User: My target is a STAS domain-containing protein from Anoxybacillus, and I have a 63-residue minibinder designed against it.

Target sequence: MIDIVTCDDKIVVSFQQDINFETSRVMEETIQSQPWDTSHLQIDLSAVRFIDSSGVRLLISWLYPLKDRMRIEMTGVSAPIKHILSICQLDQFVDIK

Starting binder: SRAAVRAARHELKYLREAVELTERILRDAQREGNKKDAKWARDMVKKFKGAARGVEKFLRENS

Here is the predicted structure of the unmutated complex.
């Protein structure tokens, strides 16, 4: 559902499915089990075609507490997903590519 | 359709949870004097509440 790879001071999180009401609960459990001890968090959204309100809530609950502790970058972000993230002003916390 | 109504009920649940989350962020930011985060959180509360009202309207009209 999500893949997490740690290398030195970088953690790469790859979402393998859309982030929605069907997936977000399990994803949140995985996210909450991690210490997120890094200087650089990279989030790969290349497999994500859809994010609903549960996904936006998950991203806020996860990334808002981290925003002042590390560089947060999102990669592989499609135009529709980038639009959703921009409407939710997550680009204030995250470098969206 | 029945699928659209089920999806809307789930959406409404999570929009309300997003309101609660961002309201908590707003209170913490105000307590800490963090005006930038407070403005962000206030804007997000308004957006999620607005979206929730739209979904409630859809459900009234299609249930």
């Amino acid at each position: 559902m999500i893949d997490i790879v740690t290398c030195d001071d970088k953690i790469v999180v790859s979402f393998q499915q859309d982030i929605n009401f069907e997936t977000s609960r399990v994803m949140e459990e995985t996210i909450q089990s991690q210490p997120w001890d890094t200087s650089h968090l990279q989030i790969d959204l290349s497999a994500v075609r859809f994010i609903d309100s549960s996904g936006v809530r998950l991203l806020i609950s996860w990334l808002y507490p981290l925003k002042d502790r590390m560089r947060i970058e999102m990669t592989g972000v499609s135009a529709p997903i980038k639009h959703i993230l921009s409407i939710c002003q997550l680009d204030q916390f995250v470098d969206i590519k | 359709s029945r699928a659209a109504v089920r999806a809307a009920r789930h959406e409404l649940k999570y929009l309300r949870e997003a309101v609660e989350l961002t309201e908590r962020i707003l209170r913490d930011a105000q307590r800490e004097g963090n005006k930038k985060d407070a403005k962000w959180a206030r804007d997000m509360v308004k957006k999620f509440k607005g979206a929730a009202r739209g979904v409630e309207k859809f459900l009234r009209e299609n249930s």

Where does the binder sit?

Reply: It lays two helices across a mostly helical site. Helix 1 runs from the target's Phe21, Ser53 and Ser54, past Arg57, to Ile60, Ser61 and Tyr64. Helix 2 covers the target's Val56, Ile60, Tyr64 and Lys67, along with Cys88, Gln89 and Phe93. All structures and binding effects here come from computation rather than measurement.

User: Does D37W make this a better or a worse binder?

Reply: A better one, by prediction. The binder's Asp37, on helix 2, rests against the target's Tyr64, hydrogen-bonds to it and forms a salt bridge with Lys67. Tryptophan gives up those polar bonds but lies against both residues and reaches the target's Gln92 and Phe93. The binder's Trp40 also gains contact with Gln92. The broad indole ring probably buries enough surface to repay the lost bonds. This mutant becomes the best design so far.

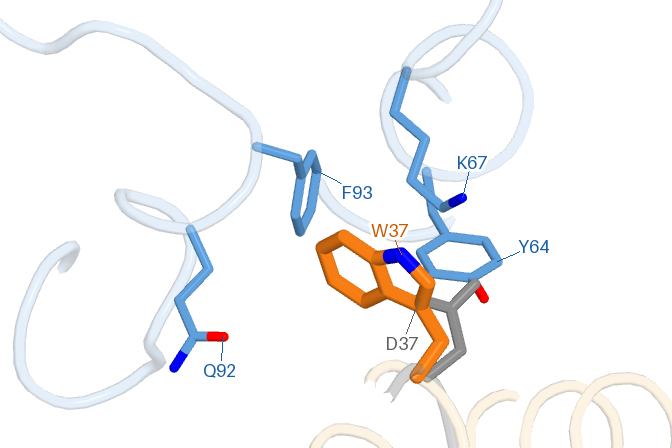
D37W is shown with the old side chain in gray, the new one in orange, and the target's Tyr64, Lys67, Gln92 and Phe93 in blue. In every panel, a dashed line is a polar contact in that particular model; the discussion ignores those that don't recur across predictions.

User: Is the I25W mutant worth synthesizing if my goal is tighter binding?

Reply: No, it is predicted to bind far worse. Ile25, on the binder's first helix, sits against the target's Tyr64, whereas the tryptophan mutant has no reliable placement on the target. The binder's Trp37 and Trp40 already lean on that tyrosine, so there may be no room for another large ring. Ile25 stays.

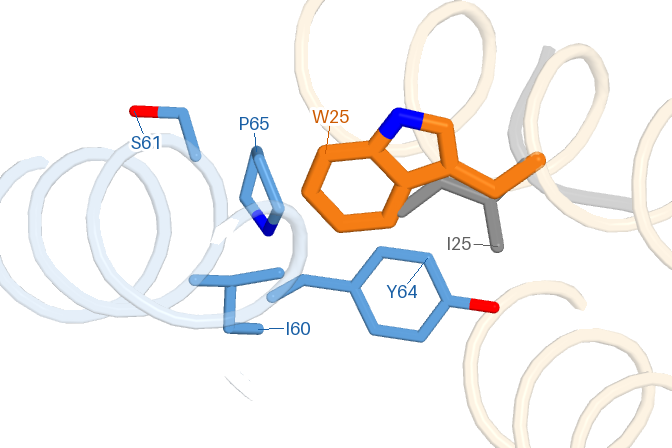
I25W is shown with the target's Ile60, Ser61, Tyr64 and Pro65.

User: With K47L, is binding tightened or loosened?

Reply: Tightened, according to the prediction. Lys47, on the binder's second helix, lies against the target's Gln89, while leucine meets Ile87 and Cys88 instead. These largely nonpolar side chains plausibly suit leucine, which can cover them without taking a charge out of water. Leu47 joins Trp37 in the best design so far.

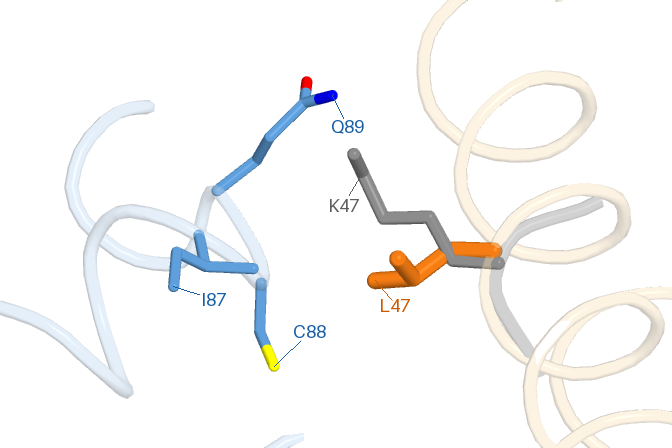
K47L is shown with the target's Ile87, Cys88 and Gln89.

User: Predict the effect of L21Y on complex formation.

Reply: Complex formation is predicted to be strongly disfavored. The binder's Leu21, on helix 1, nestles against the target's Ile60 and Ser61. Tyrosine touches the same residues, but the salt bridge from the binder's Glu17 to the target's Arg57 disappears. The longer, rigid side chain may fit poorly and nudge the helix out of place. Leu21 is kept.

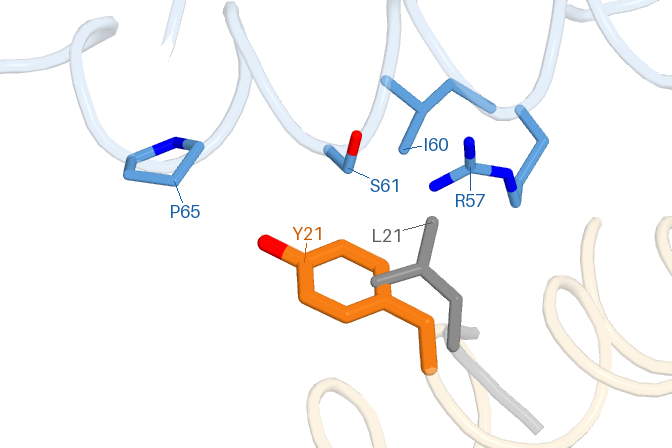
L21Y is shown with the target's Arg57, Ile60, Ser61 and Pro65.

User: Would the E17Y mutant be preferred over the best design so far?

Reply: No, the best design so far is expected to bind much better. Glu17, on the binder's first helix, pairs its negative charge with the target's Arg57. With tyrosine there, no dependable bound arrangement emerges. Losing the charge, adding a bulky ring beside the arginine, or both could be responsible.

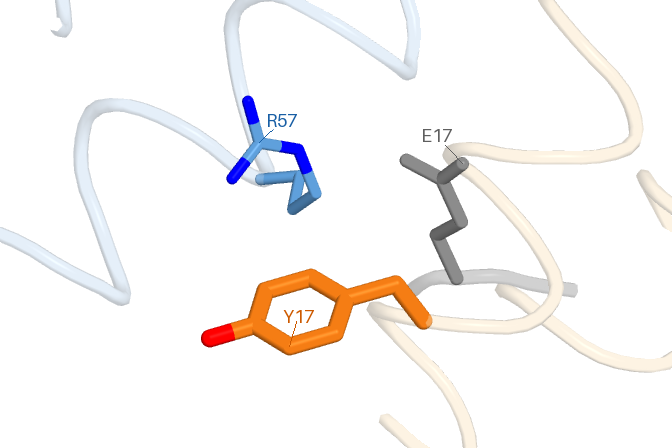
E17Y is shown with the target's Arg57.

User: If the best design so far acquires H10F, which way does binding move?

Reply: Probably nowhere; predicted binding stays about level. The binder's His10, early in helix 1, leans on Phe21 in a target loop, and phenylalanine does the same. Either flat ring seems able to supply this contact, with no evident reward for being more hydrophobic. His10 remains.

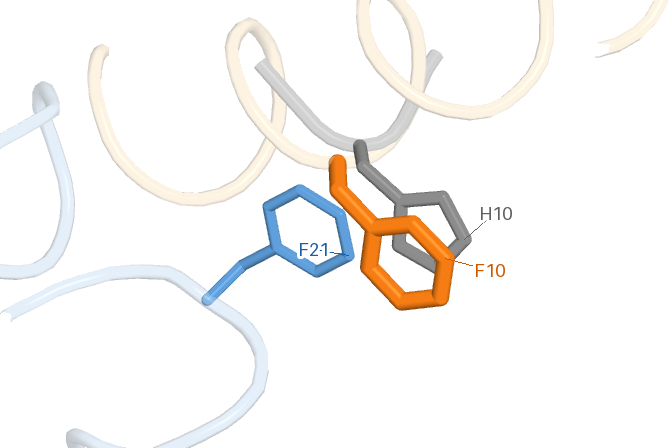
H10F is shown with the target's Phe21.

User: Is the binder better or worse with L15H?

Reply: Worse, as modelled. Leu15, on the binder's first helix, rests against the target's Ser53, and histidine replaces that packing with a hydrogen bond. Elsewhere, the binder's His10 loses the target's Phe21, while the target's Arg57 loses both its salt bridge to Glu17 and its contact with Ala18. The new bond seems to come at the cost of how the helix sits, so Leu15 stays.

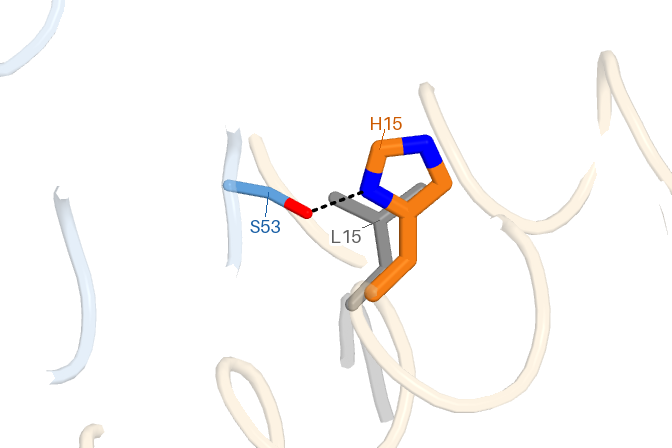
L15H is shown with the target's Ser53.

User: For tighter binding, is W37V worth making?

Reply: No, its computed binding is far weaker. The binder's Trp37 spans the target's Tyr64, Lys67, Gln92 and Phe93, and with valine the binder cannot be placed with any certainty. Valine is presumably too short to cover that patch, and it cannot make the polar bonds of the original aspartate. Its branching near the backbone also tends to suit helices poorly.

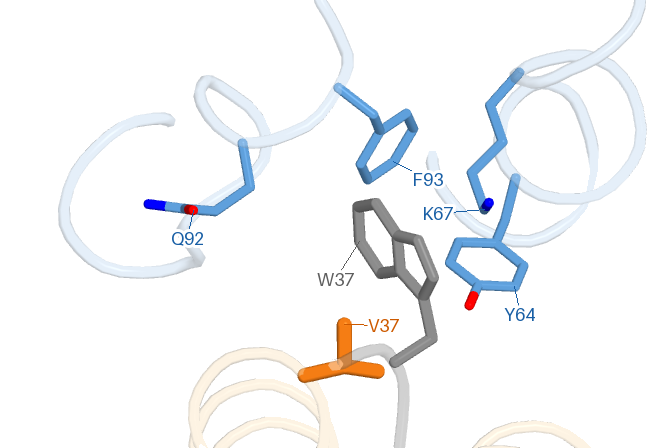
W37V is shown with the target's Tyr64, Lys67, Gln92 and Phe93.

User: Does W37N tighten or loosen binding?

Reply: It loosens it, by the look of the prediction. Asparagine stays against the target's Tyr64 and hydrogen-bonds to both Tyr64 and Lys67. It lacks tryptophan's reach to Gln92 and Phe93, however, and the binder's Trp40 also loses Gln92. Polar bonds appear to keep this region anchored, much as with aspartate, without matching the large ring. Trp37 is retained.

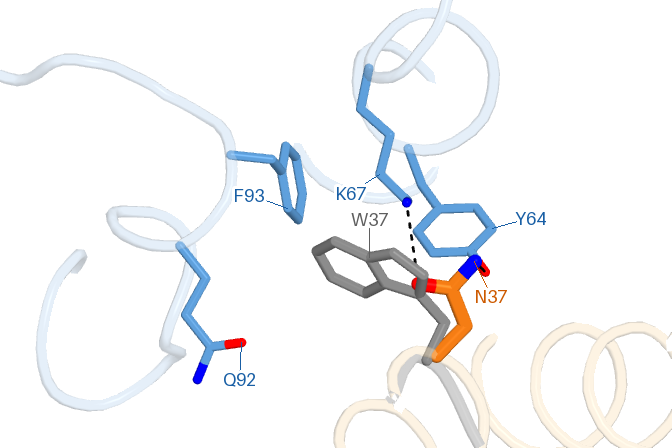
W37N is shown with the target's Tyr64, Lys67, Gln92 and Phe93.

User: What does L15K do to complex formation?

Reply: It is predicted to disfavor it. Like histidine, lysine at binder position 15 trades leucine's packing against the target's Ser53 for a hydrogen bond. This time the other contacts survive, which suggests that the trade itself is unprofitable. A polar side chain already bonds well with water, so it may gain little from the serine. The substitution is dropped.

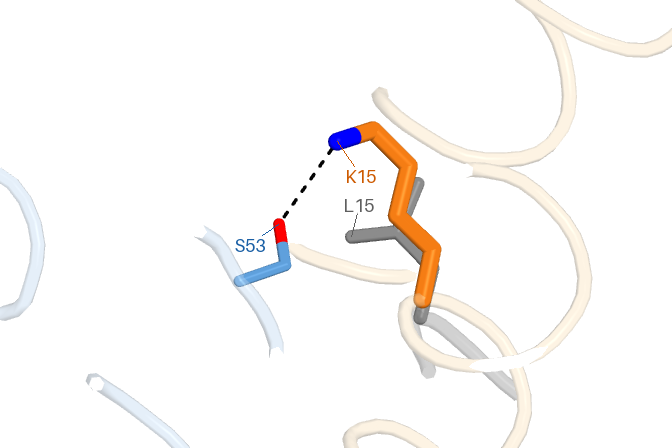
L15K is shown with the target's Ser53.

User: Would W40H engage the target better than the best design so far?

Reply: No, it is expected to bind far worse. Trp40, on the binder's second helix, lies among the target's Ile60, Tyr64, Gln89, Gln92 and Phe93, and hydrogen-bonds to the backbone of Gln89. The histidine mutant yields no trustworthy complex. Histidine can also donate a hydrogen bond, but its smaller, more polar ring probably cannot fill this space while reaching that backbone.

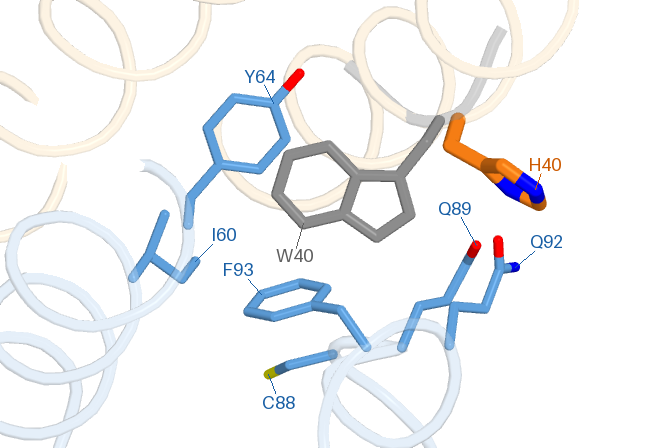
W40H, laid onto the earlier design's pose, is shown with the target's Ile60, Tyr64, Cys88, Gln89, Gln92 and Phe93.

User: Suppose the best design so far takes on W37L. Where does binding go?

Reply: Sharply downward, in the prediction. In place of tryptophan's contacts with the target's Tyr64, Lys67, Gln92 and Phe93, there is no well-defined docking at all. Leucine is comfortable in helices yet fares much like valine, so helix preference alone is an unlikely explanation. This binder position seems to need a broad ring or, less effectively, a polar group that bonds to Tyr64 and Lys67.

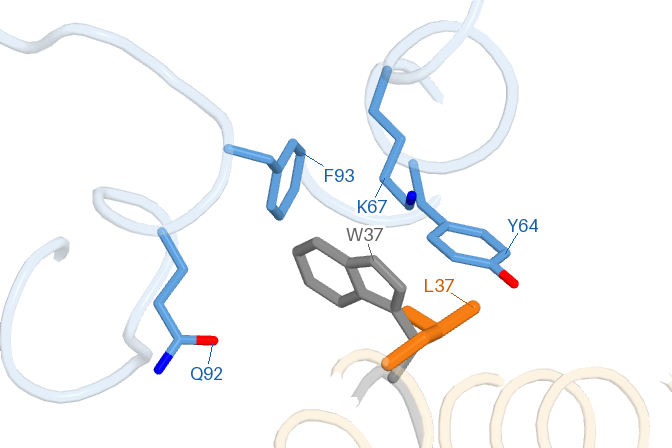
W37L is shown with the target's Tyr64, Lys67, Gln92 and Phe93.

User: Does E11H give a better or a worse binder?

Reply: A far worse one, as computed. Glu11, on the binder's first helix, hydrogen-bonds to the target's Ser53 while sitting near Asp52, which is also negative. Histidine removes that pairing of like charges but only grazes Ser53. The hydrogen bond apparently matters more than any repulsion, so Glu11 stays.

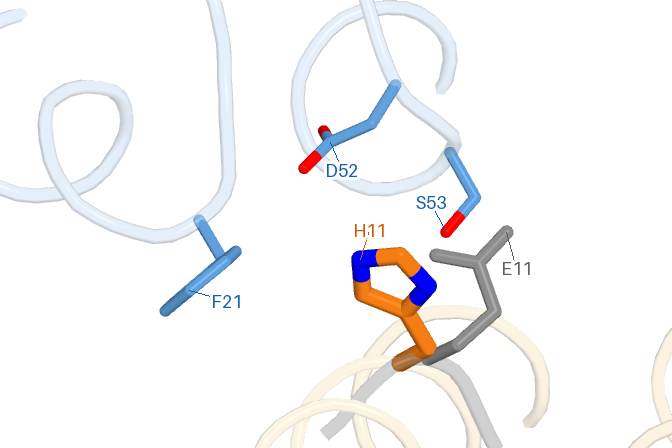
E11H is shown with the target's Phe21, Asp52 and Ser53.

User: Would synthesizing L21M be worthwhile for tighter binding?

Reply: No, it is predicted to bind worse. Methionine at binder position 21 keeps leucine's contacts with the target's Ile60 and Ser61 and adds Arg57, so the contacts alone do not explain the decline. Since tyrosine also does worse here, leucine's compact, branched shape may simply fit better. Leu21 remains.

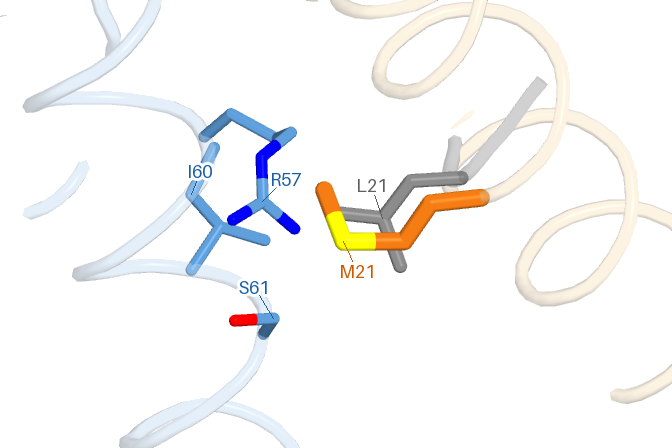
L21M is shown with the target's Arg57, Ile60 and Ser61.

User: With A18G, is binding tighter or looser?

Reply: Looser, as modelled. The methyl group of Ala18, on the binder's first helix, presses against the target's Arg57. Glycine hardly reaches it, and the binder's Phe48 also loses contact with the target's Val56. Removing the methyl probably leaves a gap and makes the helix more flexible. Ala18 is kept.

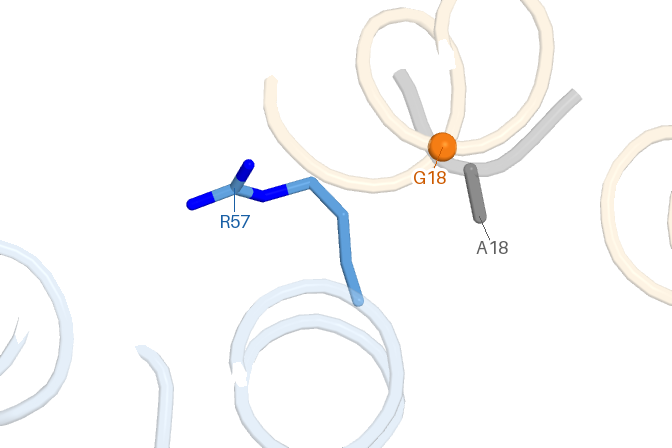
A18G is shown with the target's Arg57.

User: Predict how K13F affects complex formation.

Reply: Complex formation is predicted to be favored. Lys13, on the binder's first helix, has no consistent contact with the target, and phenylalanine only brushes the target's Arg25. Meanwhile, the binder's Glu11 settles against the target's Ser53 and gains a hydrogen bond to its backbone. The binder's Glu17 loses its salt bridge with Arg57, though it still lies against that residue. These mixed changes do not clearly explain the gain; a small shift of the helix, or removing a positive charge near Arg25, may help. The substitution is carried forward.

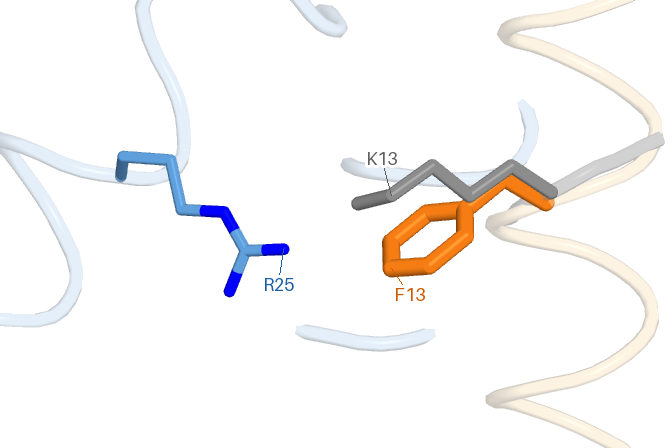
K13F is shown with the target's Arg25.

User: Which design is best overall?

Reply: The one combining D37W, K47L and K13F. It is predicted to bind far better than the start, and its interface is modelled with confidence.

Final sequence: SRAAVRAARHELFYLREAVELTERILRDAQREGNKKWAKWARDMVKLFKGAARGVEKFLRENS

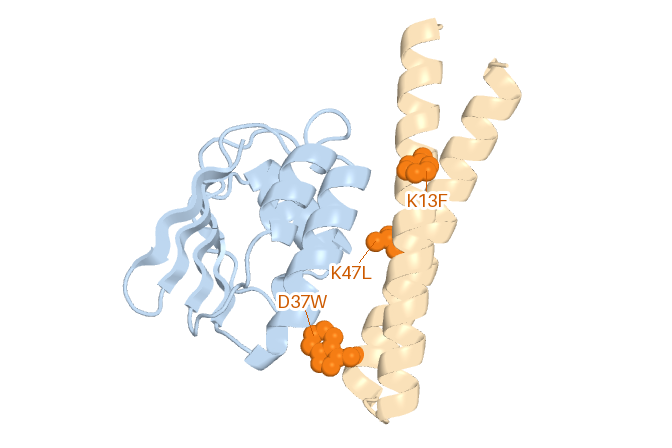
The whole final complex is shown with the target in pale blue, the binder in pale orange, and the side chains from K13F, D37W and K47L as orange spheres.

User: What does this target want from a binder?

Reply: On the binder's second helix, the predictions favor tryptophans at 37 and 40, covering the target's surface around Tyr64, Gln92 and Phe93, and leucine at 47 against Ile87 and Cys88. The binder's Met44 and Phe48 extend this nonpolar face, though neither is varied here.

On the first helix, they favor a close fit from modest nonpolar side chains: Leu15, Ala18, Leu21 and Ile25, facing the target's Ser53, Arg57, Ile60 and Tyr64 respectively. They also favor glutamate at 11 for hydrogen bonding to Ser53, glutamate at 17 beside Arg57, and phenylalanine over lysine at 13. Position 10 accepts histidine or phenylalanine.

They argue against shrinking either tryptophan, placing large rings at 17, 21 or 25, and using histidine at 11, glycine at 18 or methionine at 21. At 15, nonpolar packing is predicted to serve binding better than a new hydrogen bond.